The target was a methyltransferase type 11 domain-containing protein, and the sequence used may represent just one domain of it: MDNQEPTYIEDYHDFLDETEQSKLGLMSNGTWDLDPRRLGIMLSRYKFVSKMLSGHKKTVEIGCGDAFGSRVVRQEVKELTVADIEPRFIEDIIKRNSVKWPLIPVVHDILEKPFESTFDSAYSLDVLEHIPAKFEDTFINNIKLSLNNDGVVILGMPSLESQQYASPASKAGHINCKSGHEFKALCDKHFKHVFLFSMNDEVVHTGFYPMAHYLLALCVK

The starting design was a 64-residue minibinder with three helices: MSTETLNKIGAIVVEINELVEAKSDVERIYELQEELKELAKDDPDMLEFVEEFNSNVDKEIKKQ

The site on the target ran from a helical stretch (Pro87, Ile90, Glu91, Ile94 and Lys95), through a loop around Val99, to a strand spanning Ile104 to Val107. The binder met it with its first and third helices. All structures and binding effects described here were inferred by computation, not observed in experiments. Each design was made from, and compared with, the best one so far, called the reference.

## Design 1: position 46

With aspartate in place of the binder's Met46, the predicted bond with the target was far weaker than in the starting design. Met46, on the third helix, had rested against the target's Glu91, whereas the mutant could not be placed reliably on the target at all. A short, negative side chain probably lost that packing and repelled the glutamate. The starting design remained the reference.

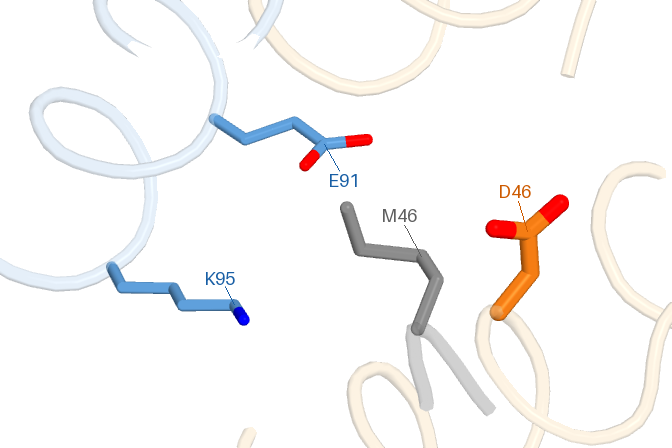
Aspartate (orange) in place of the binder's Met46 (gray), with the target's Glu91 and Lys95 in blue. Only one of the repeated predictions is pictured each time, with dashes for its possible hydrogen bonds; a bond that most other predictions lack is treated as absent in the text.

## Design 2: position 14

Put simply, arginine in place of Val14 made this binder stick far less tightly in the predictions. The valine, on the first helix, had lain against the target's Ile104. With arginine, no dependable binding arrangement emerged, suggesting that a long, charged side chain did not fit beside this nonpolar strand residue. The mutation was dropped.

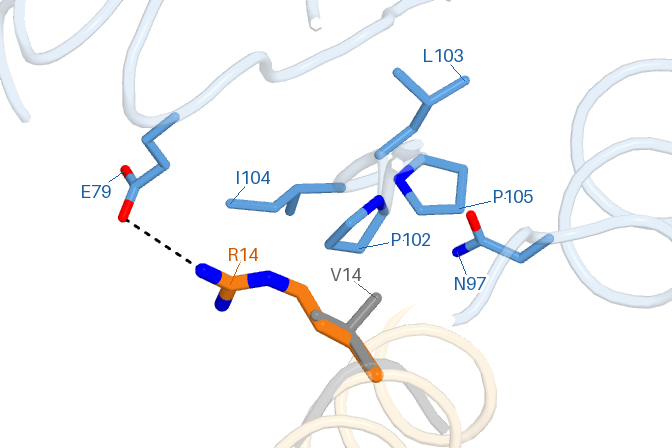
Arginine in place of the binder's Val14, with target residues including Asn97, Leu103, Ile104 and Pro105.

## Design 3: position 3

With asparagine in place of the binder's Thr3, the modelled interaction was strengthened. Both side chains, near the start of the first helix, packed against the target's Val107, so the contacts did not explain the gain. This design became the reference.

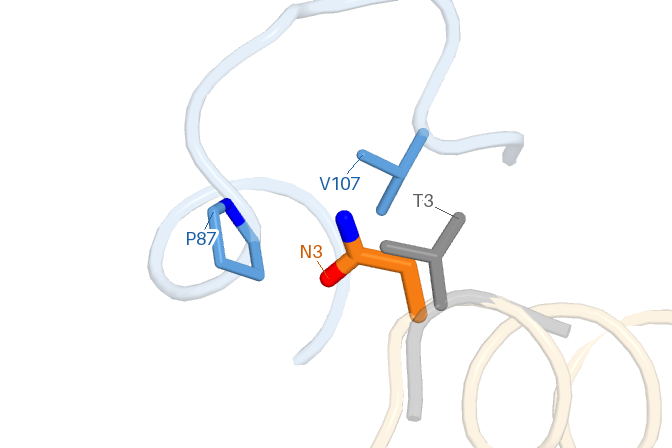
Asparagine in place of the binder's Thr3, with the target's Pro87 and Val107.

## Design 4: position 45

There was reason to expect that serine in place of the binder's Asp45 left binding about the same. On the third helix, the aspartate had formed a salt bridge with the target's Lys95 while sitting near the like-charged Glu91. Serine hydrogen-bonded to Lys95 instead, so losing an attraction may have been offset by removing a repulsion. Elsewhere, binder Met46 gained contact with target Lys95, and binder Val13 lost contact with target Ile94. The reference kept Asp45.

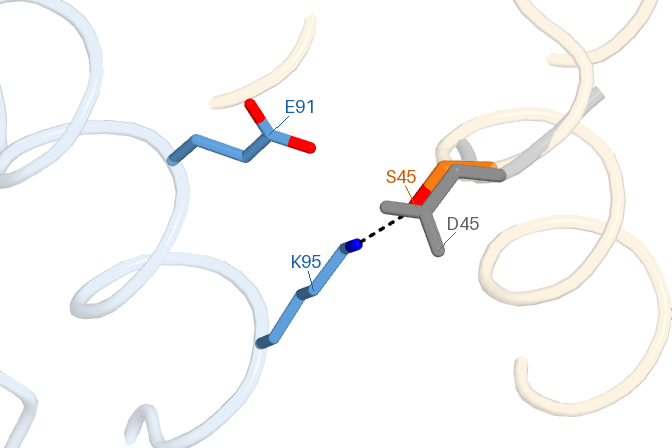
Serine in place of the binder's Asp45, with the target's Glu91 and Lys95.

## Design 5: position 14

With serine in place of the binder's Val14, the computed bond with the target was weaker than in the reference. In that model, valine had only grazed the target's Asn97, Leu103 and Pro105. The mutant sat differently on the target, its serine just brushing target His193. Since small serine and large arginine had both fared poorly, size alone seemed an insufficient explanation, and polarity probably mattered too. Valine was retained.

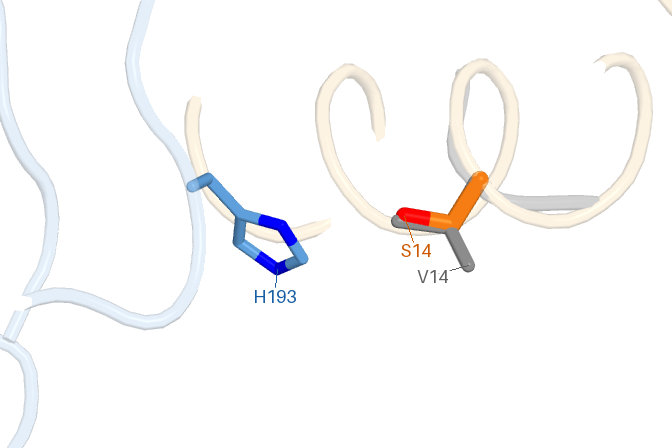
Serine in place of the binder's Val14, with the target's His193 and the old binder overlaid on the new pose.

## Design 6: position 13

Tyrosine in place of Val13 was predicted to make this binder stick far less tightly. Like valine, this first-helix tyrosine touched the target's Ile94. It also reached target Asn97 and Pro105, and hydrogen-bonded to Asn97 and the backbone of Leu103. However, binder Asn17 lost contact with target Val99, and binder Asp45 lost both its salt bridge to target Lys95 and its closeness to Glu91. The bulky ring may have made its local contacts at the expense of the wider fit. It was not kept.

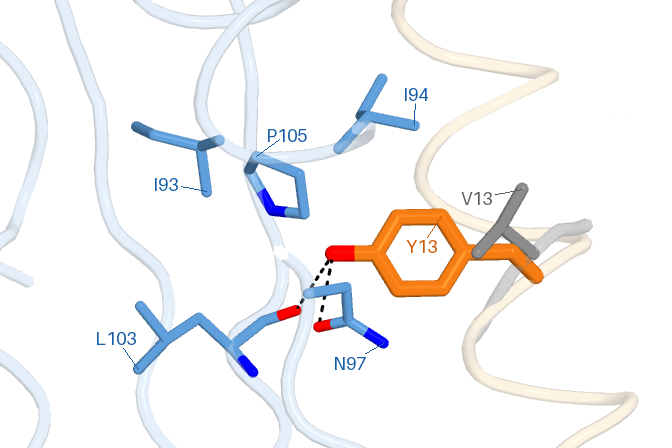
Tyrosine in place of the binder's Val13, with the target's Ile93, Ile94, Asn97, Leu103 and Pro105.

## Design 7: position 31

With alanine in place of the binder's Glu31, the predicted interaction was essentially preserved. Neither side chain at this second-helix position made lasting contact with the target. Binder Asp45 again lost its pairing with target Lys95 and its proximity to Glu91, changes that may have roughly cancelled. The reference stayed as it was.

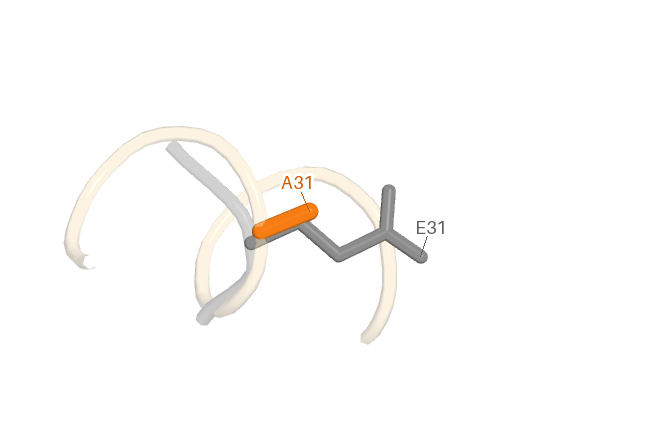
Alanine in place of the binder's Glu31, with no target residue near enough to draw.

## Design 8: positions 17, 21 and 45

Tyrosines in place of the binder's Asn17 and Glu21, together with serine in place of Asp45, were expected to leave binding about as strong as before. Both original first-helix residues had touched the target's Val99. Tyr21 kept that contact, while Tyr17 spread across Asn97, Ser98 and Val99 of the target loop. As in design 4, the serine hydrogen-bonded to target Lys95, binder Met46 reached that lysine, and binder Val13 left target Ile94. Broader coverage of the loop brought no clear net benefit, and the combination was set aside.

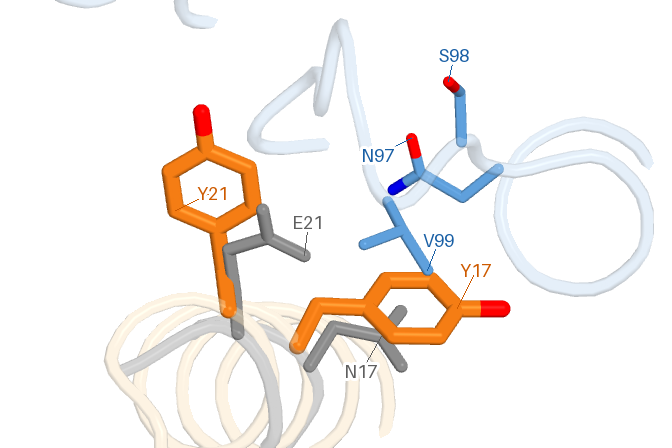
Tyrosines in place of the binder's Asn17 and Glu21, with the target's Asn97, Ser98 and Val99.

## Design 9: position 3

With glutamine in place of the binder's Asn3, the modelled bond with the target was weaker than in the reference. Glutamine carries the same amide on a longer side chain, and it still lay against the target's Val107. The contacts again offered no explanation for the preference at this position. Asn3 stayed.

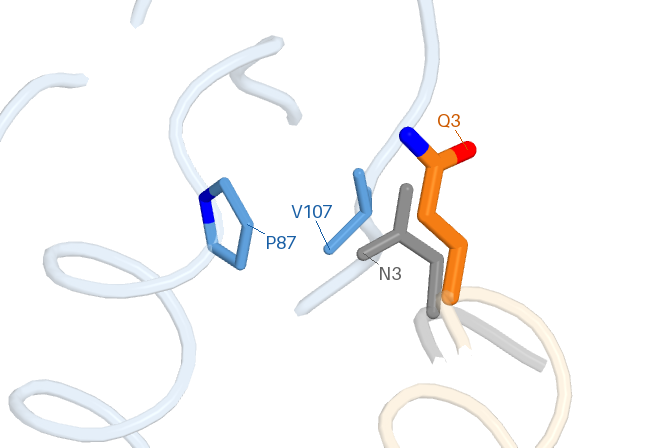
Glutamine in place of the binder's Asn3, with the target's Pro87 and Val107.

## Design 10: positions 17, 18 and 45

Put simply, tyrosine in place of Asn17, threonine in place of Glu18 and serine in place of Asp45 were predicted to make this binder stick more tightly. Tyr17 again extended the contact with target Val99 to Asn97 and Ser98. Ser45 replaced the salt bridge to target Lys95 with a hydrogen bond and removed the negative charge near Glu91, while binder Val13 lost touch with target Ile94.

Position 18, on the first helix, had no consistent target contact before or after. This design differed from design 8 at both positions 18 and 21, so no single mutation could take the credit. All three entered the new reference.

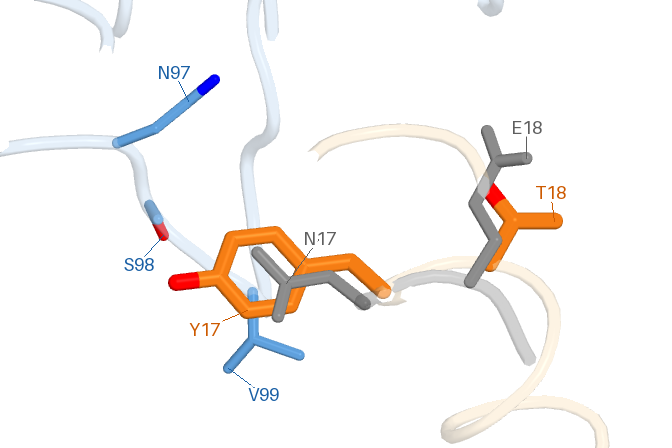
Tyrosine in place of the binder's Asn17 and threonine in place of Glu18, with the target's Asn97, Ser98 and Val99.

## Design 11: position 60

With methionine in place of the binder's Glu60, the computed interaction was strengthened. The glutamate, late in the third helix, had made no stable contact, but methionine settled against the target's Val99. Its flexible, nonpolar side chain probably helped shield that valine from water. The mutation was carried forward.

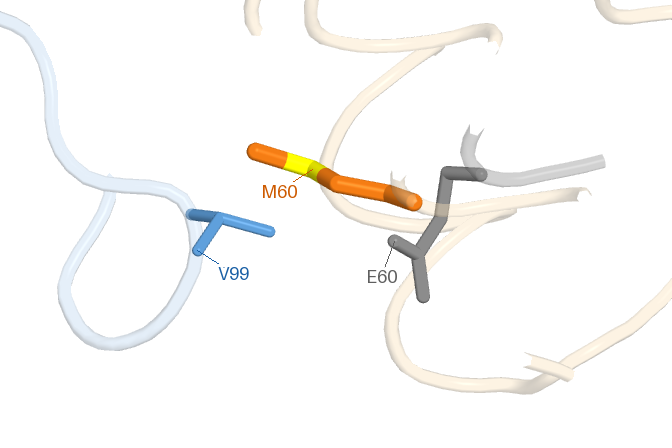
Methionine in place of the binder's Glu60, with the target's Val99.

## Design 12: position 21

There was reason to expect that tyrosine in place of the binder's Glu21 made binding neither clearly stronger nor clearly weaker. The ring kept the contact with target Val99 and added one with Lys100, which apparently contributed little overall. The reference kept Glu21.

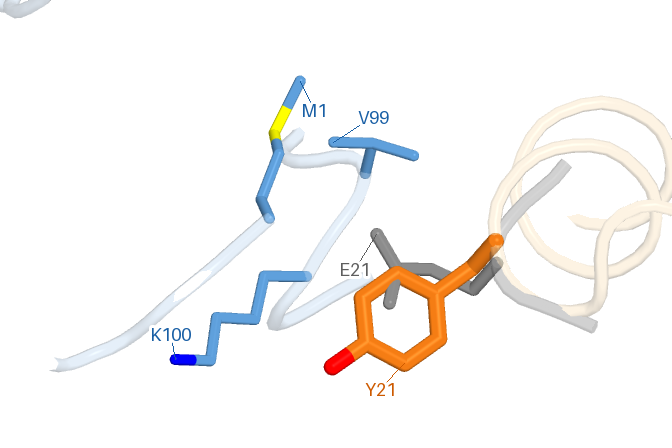
Tyrosine in place of the binder's Glu21, with the target's Met1, Val99 and Lys100.

## Design 13: position 8

With arginine in place of the binder's Lys8, the predicted bond with the target was about as strong as in the reference. Neither residue at this first-helix position engaged the target consistently, and both were positively charged, which probably explained the tolerance. The mutation was not adopted.

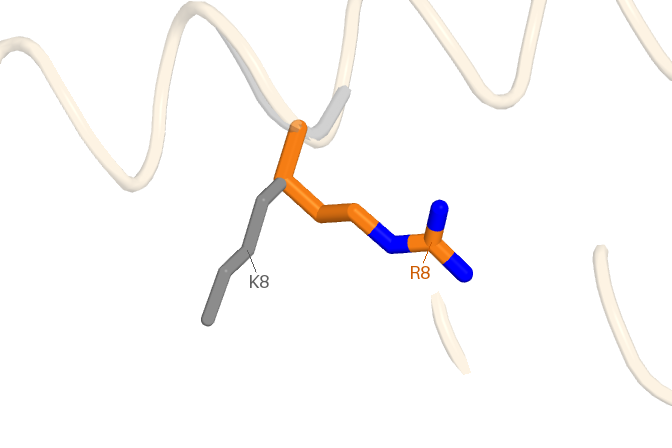
Arginine in place of the binder's Lys8, with no target residue close enough to show.

## Design 14: position 14

Alanine in place of Val14 was predicted to make this binder stick more tightly. Both residues packed against the target's Ile104, and binder Glu21 lost contact with target Val99, so no new contact accounted for the gain. Taken with arginine and serine, the result suggested a snug spot suited to a side chain both small and nonpolar. Alanine's greater tendency to form helices may also have helped. This design became the reference.

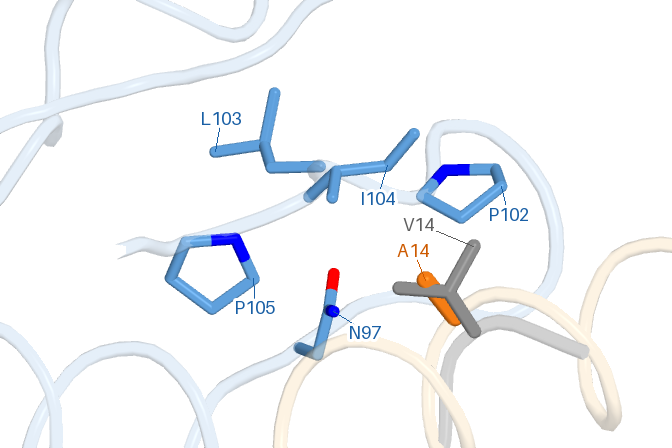
Alanine in place of the binder's Val14, with the target's Asn97, Pro102, Leu103, Ile104 and Pro105.

## Design 15: position 49

With aspartate in place of the binder's Phe49, the modelled interaction was weakened. From the third helix, phenylalanine had covered the target's Ile94 and Lys95, whereas aspartate touched only Lys95. Binder Ser45 also lost its hydrogen bond to that lysine, and binder Met46 came away from target Glu91 and Lys95. The ring seemed to seat this part of the helix in a way that a negative charge, even beside a lysine, could not. Phe49 was retained.

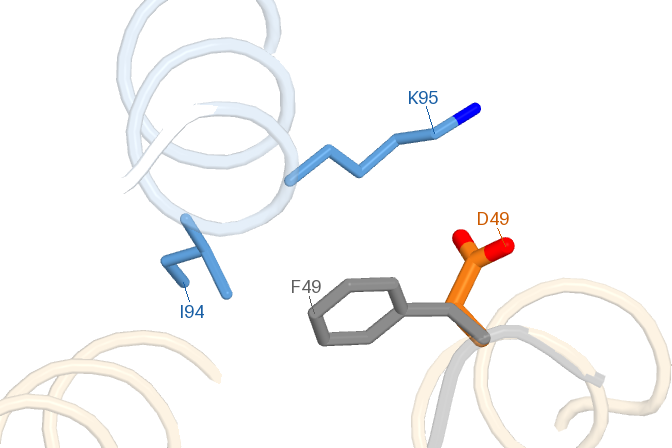
Aspartate in place of the binder's Phe49, with the target's Ile94 and Lys95.

## The final design and its lessons

The best design overall was design 14: MSNETLNKIGAIVAEIYTLVEAKSDVERIYELQEELKELAKDDPSMLEFVEEFNSNVDKMIKKQ

It differed from the start by carrying Asn3, Ala14, Tyr17, Thr18, Ser45 and Met60. Its predicted binding was far better, and its interface was modelled with confidence.

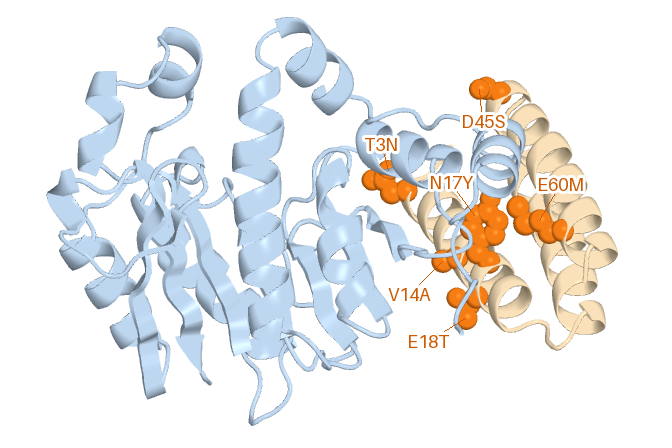
The final complex, with the target in pale blue, the binder in pale orange and the side chains changed from the start as orange spheres.

The predictions favored a largely nonpolar binder face spanning the target's helix, loop and strand. At the target helix, binder Leu6, Ile9 and Phe49 gathered around target Ile94, while binder Met46 lay along target Glu91 and Lys95. Either serine or aspartate at binder position 45 served as a polar partner for that lysine. At the strand, the predictions preferred asparagine at binder position 3, beside target Val107, and small, nonpolar alanine at position 14, beside target Ile104. Binder Asn7 hydrogen-bonded to the backbone of target Val107, although it, Leu6 and Ile9 were never varied. At the loop, methionine was favored at binder position 60, joining binder Val20 and Tyr17 around target Val99, though the tyrosine was tested only in combinations.

The binder changes to avoid, according to the predictions, were aspartate at position 46 or 49, arginine or serine at 14, bulky tyrosine at 13 and glutamine at 3.